Substitutions in a minibinder designed against an ASCH domain-containing protein

The target was an ASCH domain-containing protein from a marine sediment metagenome, with the sequence: MKEHPILFSAEMVKAILEGRKTMTRRIIKPQPDNQLTGYSLLGTHCWRDENLNLDEIPYGNYTACPYGQVGDRLWVRETWAIIKENDNVCIYDMSQNSGLFFKADNPTSPKVGKWRPSIFMPRWASRIDKIIALLRVERLLDISEADAKAEGFNSIDEFLTYWNILNKKRGYGTDINPWNWVIGW

The starting design was a 92-residue minibinder: MEDVDKLSEQELRGKLIFAFDEVMEDEGVTQEEAQELLKNPEAYEALKKILKLTNMAEVGDPNFDESEAEALMEKLKKLLEEYRKRKEAEES

Predicted structure:
Amino acid sequence: MKEHPILFSAEMVKAILEGRKTMTRRIIKPQPDNQLTGYSLLGTHCWRDENLNLDEIPYGNYTACPYGQVGDRLWVRETWAIIKENDNVCIYDMSQNSGLFFKADNPTSPKVGKWRPSIFMPRWASRIDKIIALLRVERLLDISEADAKAEGFNSIDEFLTYWNILNKKRGYGTDINPWNWVIGW
Amino acid sequence: MEDVDKLSEQELRGKLIFAFDEVMEDEGVTQEEAQELLKNPEAYEALKKILKLTNMAEVGDPNFDESEAEALMEKLKKLLEEYRKRKEAEES
């Protein structure tokens, strides 16, 4: 069993902790330029770029899911802080630290130190682990009502509105209907 | 955790594409922008160093340099801004 980090915003972390969110969609990059089938089939790897000879892909267009496979462990990286008095201490050396704060908890204590970005959160500071139970490849607009609820939303429309807030300026709005890794736990 | 220096070029490029999206999430980087910016050796090396730093942070490596990490993040933001300014000028 392998472990893989996965980043979530404070809002999504809150949904996970409340038990509302059991699924997430992550844009496939680069986006496939053909109709996608069997994307995770056989587990054969080939990263696509414009110079890749398609004859080198034995079973069609494959790329590895960067978040792993069913049965792998995801550990969540989120925006975090330590107690303010320790902001100048080297905490990345595995020192025990009981003064953790997480942005998702909306702490109001004056002891909260500087907010540190999720991408540099150490494994020892992560509080959320999930085992991947589901891995699929789907176009965005194929989302079902059940999946929208699993994403932590009340409806498909609510999910797609939120999707556009996050992704439209990135060029992956609902009008593009992008392919996604669909990861469930 | 895999050693970045031992990855094949294809594996490394794949990891850099996904890392770029996470590192630059607030900047709204498009797929075209990421692909074009990764052709810039300065951006490529900066993102590669950031990937190494994310691995060091993950395991609690005492040599992790938070100031270096912040500087590299700012460098990528600056390179993206410069790229966007050039594209805007070319389209005007």
């Amino acid at each position: 069993m392998k472990e893989h980090p996965i980043l979530f915003s404070a809002e999504m972390v809150k949904a996970i902790l409340e038990g509302r969110k059991t699924m997430t969609r992550r844009i496939i990059k680069p986006q496939p330029d053909n109709q996608l089938t069997g994307y995770s089939l056989l587990g054969t790897h080939c990263w696509r770029d414009e110079n890749l000879n398609l004859d080198e892909i034995p079973y069609g267009n494959y790329t590895a899911c960067p978040y792993g496979q069913v049965g792998d462990r995801l550990w969540v990286r989120e925006t975090w802080a330590i107690i303010k008095e320790n902001d100048n201490v080297c905490i990345y050396d595995m020192s025990q630290n009981s003064g953790l704060f997480f942005k998702a908890d909306n702490p109001t204590s004056p002891k909260v130190g500087k907010w540190r970005p999720s991408i540099f959160m150490p494994r020892w500071a992560s509080r959320i682990d999930k085992i991947i139970a589901l891995l699929r490849v789907e176009r965005l607009l194929d989302i079902s009502e059940a999946d929208a609820k699993a994403e932590g939303f009340n409806s498909i429309d609510e999910f797609l509105t939120y999707w556009n807030i996050l992704n439209k300026k990135r060029g992956y709005g609902t009008d593009i209907n992008p392919w996604n890794w669909v990861i469930g736990w | 955790m895999e050693d970045v220096d031992k990855l094949s070029e294809q594996e490394l490029r794949g990891k850099l594409i996904f890392a770029f999206d996470e590192v630059m999430e607030d900047e709204g980087v498009t797929q075209e922008e990421a692909q074009e910016l990764l052709k810039n050796p300065e951006a490529y090396e900066a993102l590669k160093k950031i990937l190494k730093l994310t691995n060091m942070a993950e395991v609690g490596d005492p040599n992790f340099d938070e100031s270096e990490a912040e500087a590299l993040m700012e460098k990528l933001k600056k390179l993206l801004e410069e790229y966007r300014k050039r594209k805007e000028a070319e389209e005007s």

Nothing was measured in the laboratory; all structures and outcomes were computed predictions.

The first round changed the binder's Q to N at position 35 and F to Y at position 64. Judged against the starting design, the pair conferred essentially no change in predicted binding. Y64 lay against target Y92 and F120 as the phenylalanine had, suggesting room for a hydroxyl at this loop position, while N35 gave up only a marginal contact with target P30. The starting sequence remained the working design.

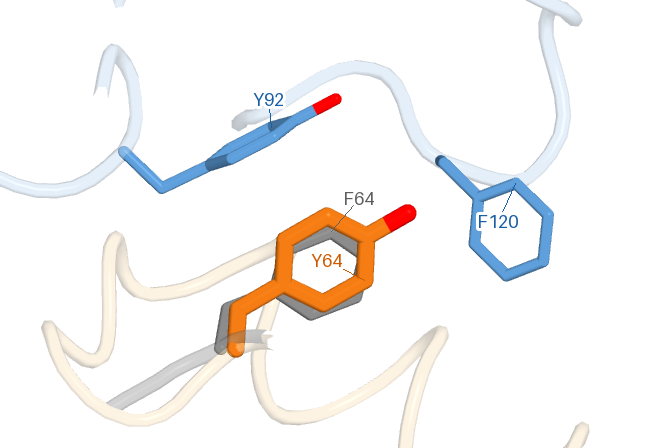
F to Y at position 64 beside target Y92 and F120, with the old side chain gray, the new one orange and the target's residues blue. These views use one predicted model apiece and draw its polar contacts as dashes; some don't hold up in repeat predictions, and the text doesn't count them.

After the second round's substitutions, G to A at position 28 and T to G at position 54, predicted affinity was maintained. In a binder loop, A28 made fuller contact with target K169. In helix 3, G54 lost the threonine's contacts with target I119 and F120 but kept the backbone hydrogen bond to R77, which requires no side chain. Gain and loss may have cancelled, and neither substitution was kept.

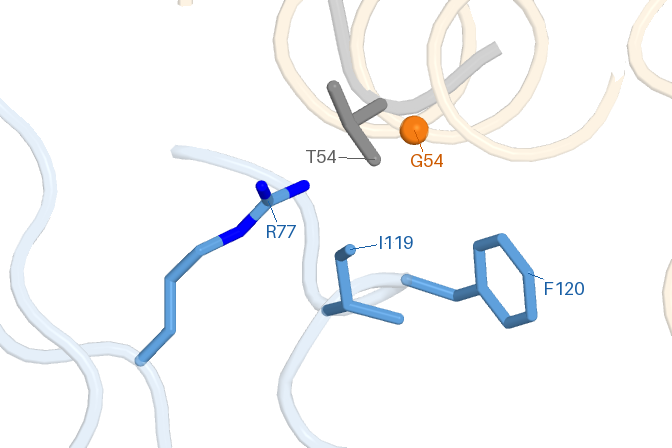
T to G at position 54, with target R77, I119 and F120.

In round three, modelling R to W at position 13 and D to E at position 21, both in helix 1, suggested poorer binding. Binder D21 had formed salt bridges with target K29 and R170, whereas the longer glutamate kept only that to K29. Position 13 made no steady contact before or after, so the lost bridge was the more visible explanation. The pair was discarded.

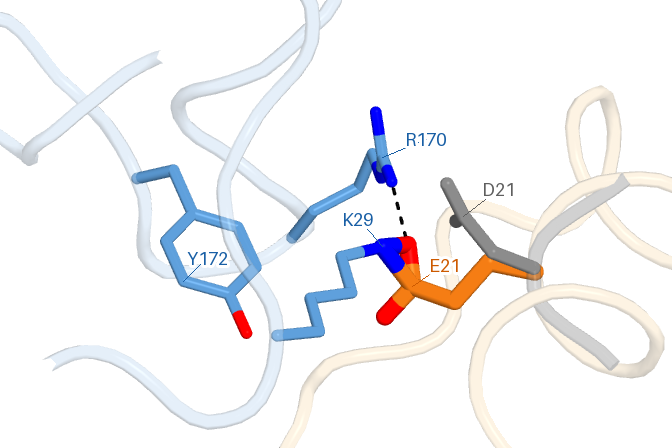
D to E at position 21, with target K29, R170 and Y172.

Round four combined R to V at position 13 with F to V at position 64, and the expected effect was far weaker binding. The binder could not be placed reliably on the target, leaving no new contacts to examine. Valine may have been too short to reach target Y92 and F120 as F64 had, although position 13 could also have contributed. Neither was retained.

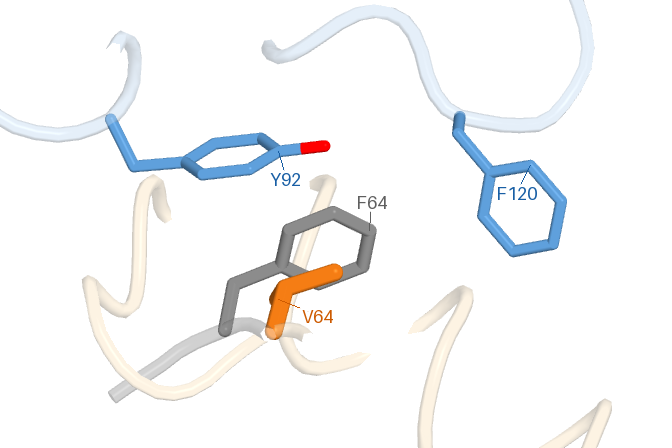
F to V at position 64, with target Y92 and F120.

Against the working design, round five's Q to K at position 35 and G to N at position 60 conferred improved predicted binding. The binder's loop glycine had only grazed target Y92 and D93, but asparagine settled against Y92 and W124. As K35 made no lasting contact, filling the space beside these aromatic rings seemed the likelier cause, though it was not tested alone. Both substitutions were carried forward.

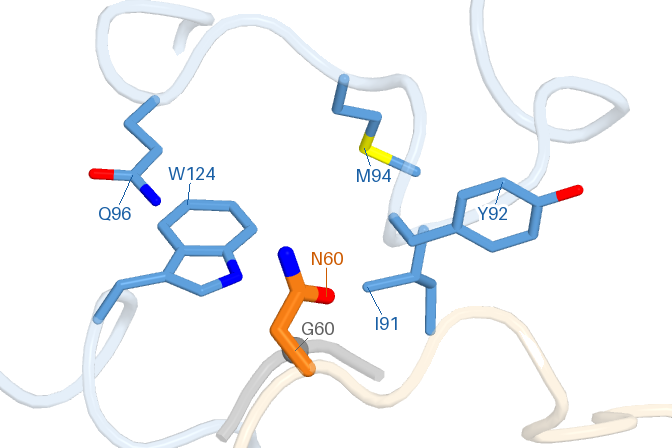
G to N at position 60, with target residues including Y92 and W124.

Following E to Y at position 11 and F to W at position 18 in round six, computed affinity fell sharply. Binder F18 had rested on target K29 and P30, whereas tryptophan merely brushed Y67, perhaps because its double ring did not fit the site. Binder Y11 found no steady partner, and M73 lost contact with target I119. The working design was unchanged.

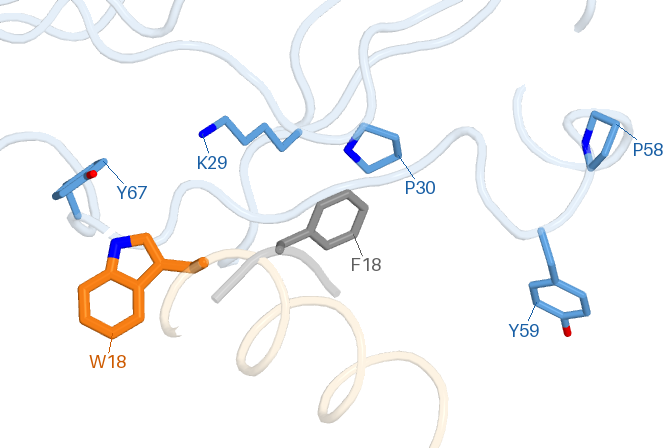
F to W at position 18, with target residues including K29, P30 and Y67.

Round seven's evaluation of I to L at position 17 and F to Y at position 18 pointed to better predicted binding. Leucine met target K29, where isoleucine in the working design had held no steady contact. Tyrosine lay against target K29 and P66 and hydrogen bonded to the K29 backbone and to W181. Its hydroxyl plausibly added polar anchoring to a ring of suitable size. Both entered the working design.

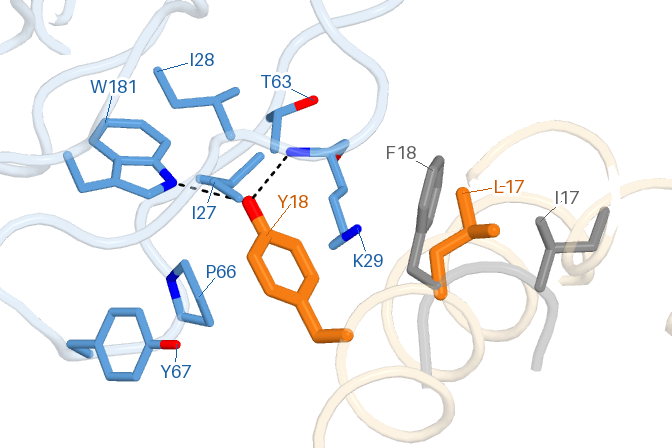
F to Y at position 18 and I to L at position 17, with target residues including K29, P66 and W181.

The predicted effect of round eight, Q to E at position 31 and T to K at position 54, was stronger binding. In binder helix 2, E31 kept the hydrogen bond to target Y172, added another to the backbone of target Q31, and shifted its packing from Y172 to P30. Binder K54 preserved the threonine's contacts and also lay along target R77, its long aliphatic stem perhaps offsetting the nearness of like charges. Both were kept, and their contributions could not be separated.

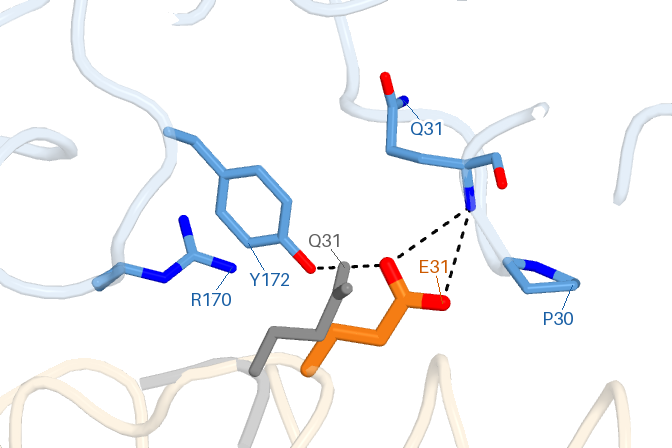
Q to E at binder position 31, with target P30, Q31, R170 and Y172.

Relative to this working design, Y to N at position 18 and K to R at position 54 diminished predicted binding in round nine. The small asparagine scarcely reached target K29 and lost the tyrosine's hydrogen bonds, while binder L17 and D21 also stopped packing against K29. R54 retained the lysine's packing but not its backbone hydrogen bond to target R77. Either loss could have mattered, and the pair was dropped.

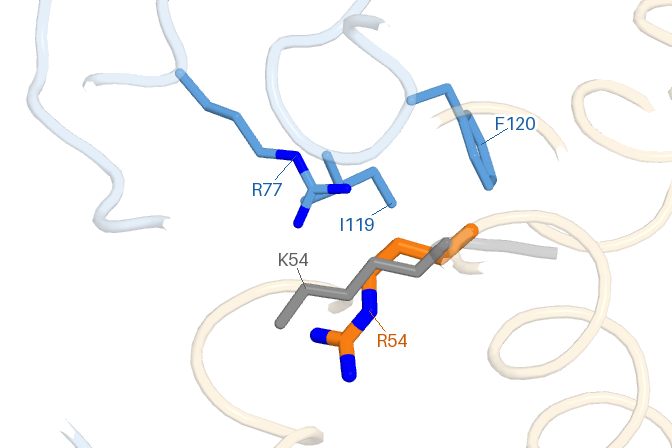
K to R at position 54, with target R77, I119 and F120.

In round ten, with Y to E at position 18 and E to Q at position 58, modelled affinity decreased. E18 made only glancing contact with target Y67, and the neighbouring packing around target K29 again loosened. Q58 touched target P5 and W75 but lost its backbone hydrogen bond to R123, although binder A57 and N60 bonded to that backbone instead. This compensation made the missing tyrosine the likelier cause. Neither was adopted.

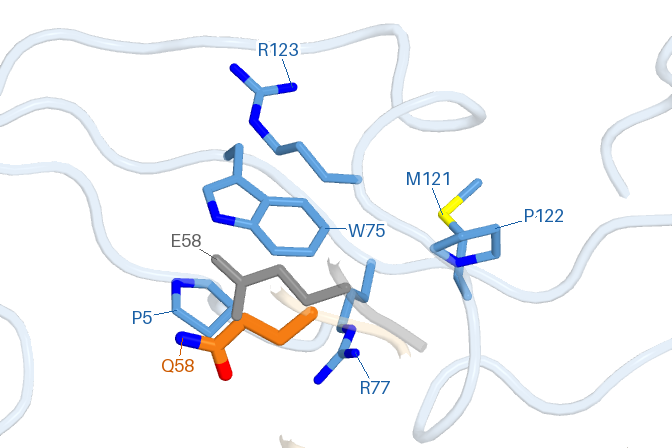
E to Q at position 58, with target residues including P5, W75 and R123.

Round eleven modelled E to L at position 58 with F to W at position 64, and suggested much poorer binding. L58 contacted target P5 and W75 without the backbone bond to R123, and W64 added target Y92 to the phenylalanine's contacts with I91 and F120. Nearby, binder N60 came away from target W124. The new side chains may have displaced the end of helix 3 and its adjoining loop, and both were set aside.

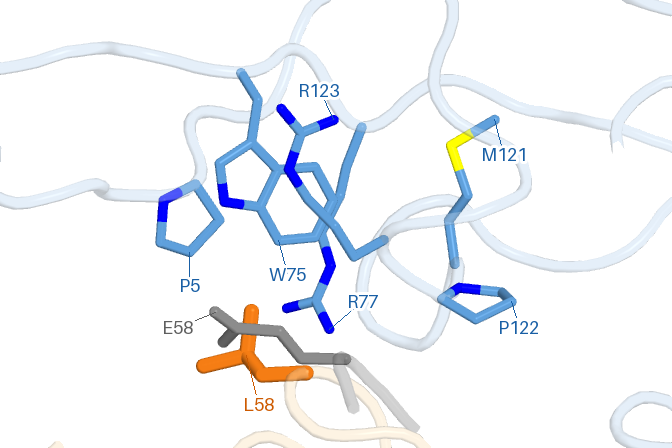
E to L at position 58, with target residues including P5, W75 and R123.

The expected effect of L to W at position 17 and K to E at position 54, in round twelve, was far weaker binding. E54 formed a salt bridge with target R77 but no longer covered F120. W17 lay against target K29 and P30, while binder E31 lost its hydrogen bond to target Y172. Pairing the charges apparently could not make up for these losses, and the working design stood.

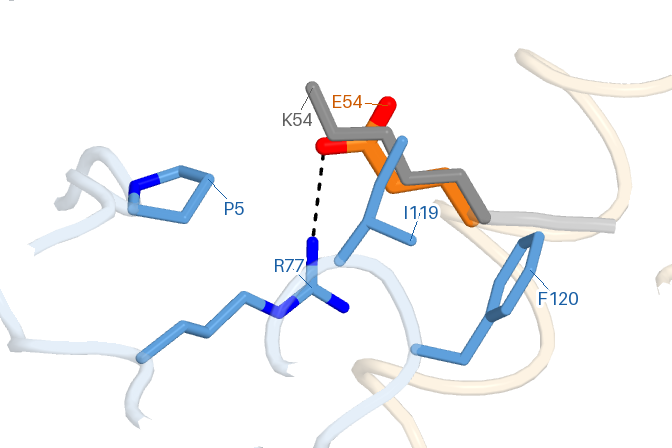
K to E at position 54, with target P5, R77, I119 and F120.

Compared with the working design, round thirteen's L to F at position 17 and D to L at position 21 greatly diminished predicted binding. F17 had no stable contact, and L21 still touched target K29 but could not form salt bridges with it or R170. Binder Y18 also lost its hydrogen bond to target W181. A new bridge from binder E25 to target R170 seemed insufficient compensation, and neither substitution was kept.

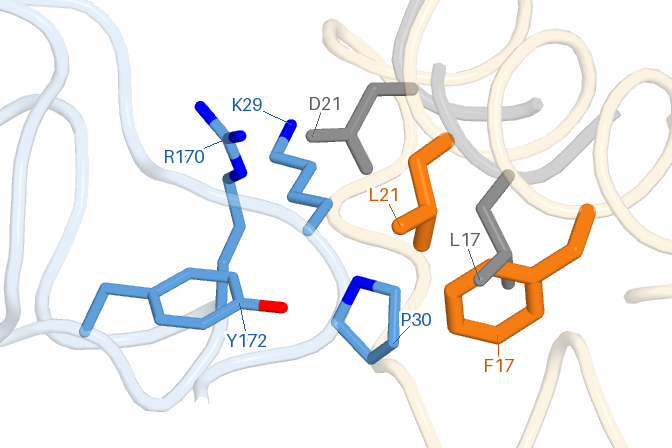
D to L at position 21 and L to F at position 17, with target K29, P30, R170 and Y172.

Following G to V at position 14 and A to V at position 19 in round fourteen, predicted affinity increased. V14 reached target Y59, giving helix 1 a hydrophobic contact that glycine could not supply, and binder D26 regained a backbone hydrogen bond to target K169. V19, like the alanine, had no steady contact, so any contribution from it was probably indirect. Both valines joined the working design.

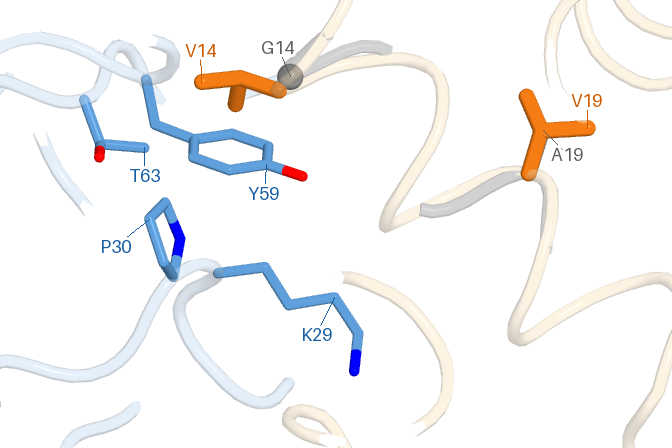
G to V at position 14 and A to V at position 19, with target K29, P30, Y59 and T63.

In round fifteen, calculations on D to E at position 26 and F to M at position 64 suggested unchanged binding. E26 kept the backbone bond to target K169, and the flexible, hydrophobic methionine covered target Y92 and F120 as the ring had. Binder E66 lost its salt bridge to target K114 at no evident net cost. The pair was not carried forward.

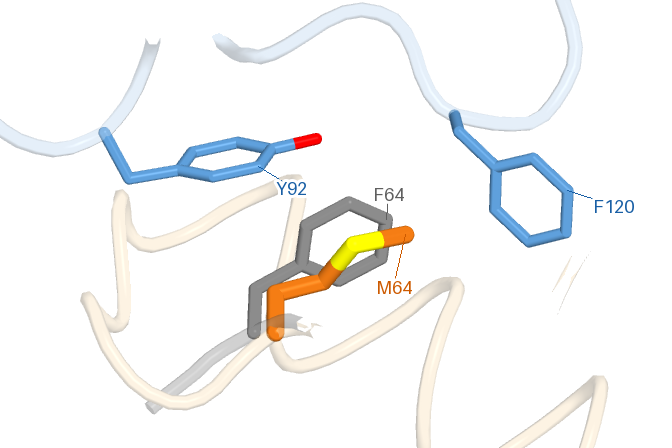
F to M at position 64, with target Y92 and F120.

Round sixteen introduced L to I at position 17 and E to K at position 31, with the predicted effect of much weaker binding. Isoleucine kept the contact with target K29 but lost P30 and Y59. K31 gave up the glutamate's hydrogen bonds and only skirted target K169, R170 and G171, a basic stretch that probably disfavored another positive charge. Both were discarded.

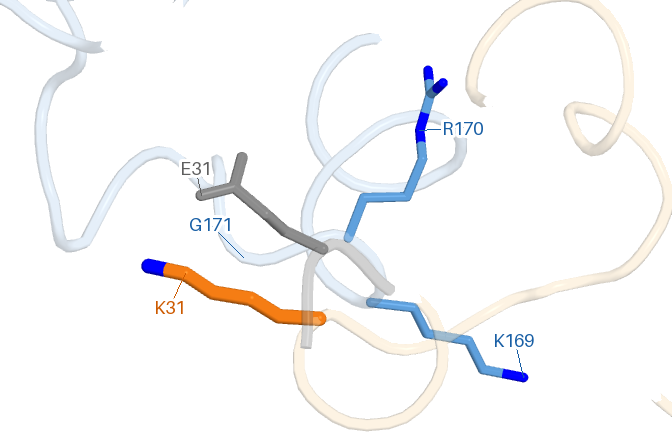
E to K at position 31, with the old binder laid onto the new pose beside target K169, R170 and G171.

Judged against the working design, V to L at position 14 and D to Q at position 61 conferred diminished predicted binding in round seventeen. Leucine lost the valine's contact with target Y59 and hardly reached K29 and P30, suggesting that a compact side chain fitted better. Position 61 stayed at the margin of target Y92, but the adjacent binder N60 lost a hydrogen bond to target W124. Neither was retained.

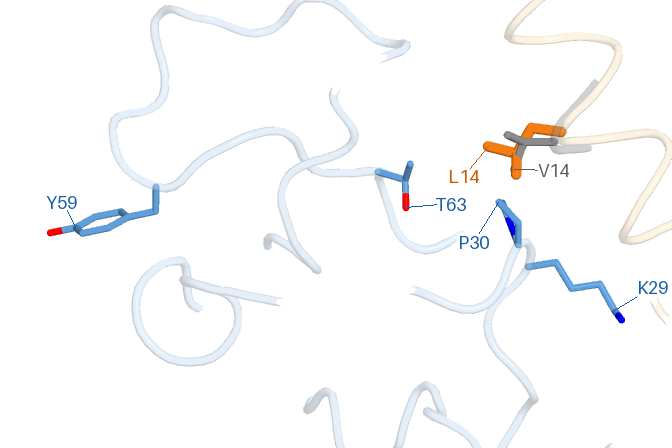
V to L at position 14, with target K29, P30, Y59 and T63.

The best design overall was that of round fourteen, carrying V14, L17, Y18, V19, E31, K35, K54 and N60. Its interface was modelled with confidence, and it was predicted to bind far better than the starting design. Its sequence was: MEDVDKLSEQELRVKLLYVFDEVMEDEGVTEEEAKELLKNPEAYEALKKILKLKNMAEVNDPNFDESEAEALMEKLKKLLEEYRKRKEAEES

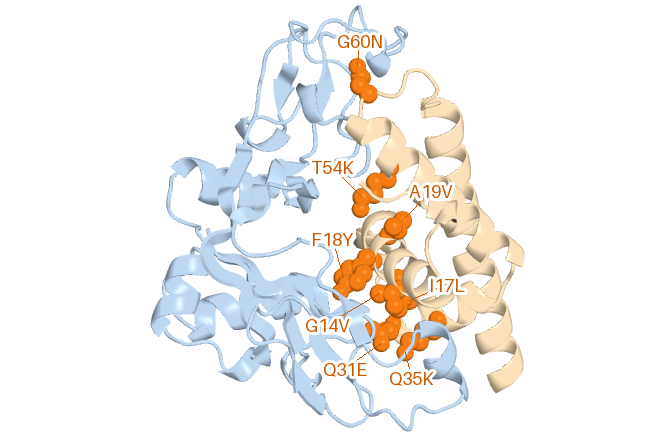
The whole final complex, with the target pale blue, the binder pale orange and the side chains that differ from the start as orange spheres.

Because substitutions came in pairs, the preferences of single positions remained inferences. Around target K29, P30 and Y59, the predictions favored a compact hydrophobic residue at binder position 14, leucine at 17, and tyrosine at 18, which combined ring packing with hydrogen bonds to the target's K29 backbone and W181. They also favored acidic residues nearby: aspartate at 21 bridging target K29 and R170, and glutamate at 31 bonding to target Y172 and the backbone of target Q31.

Around target Y92, F120 and W124, the predictions favored lysine at binder position 54, glutamate at 58 with its backbone bond to target R123, asparagine at 60, and phenylalanine, tyrosine or methionine at 64. They argued against aromatic residues at 17, tryptophan or non-aromatic polar residues at 18, a longer or uncharged residue at 21, charge reversal at 31 or 54, and valine or tryptophan at 64.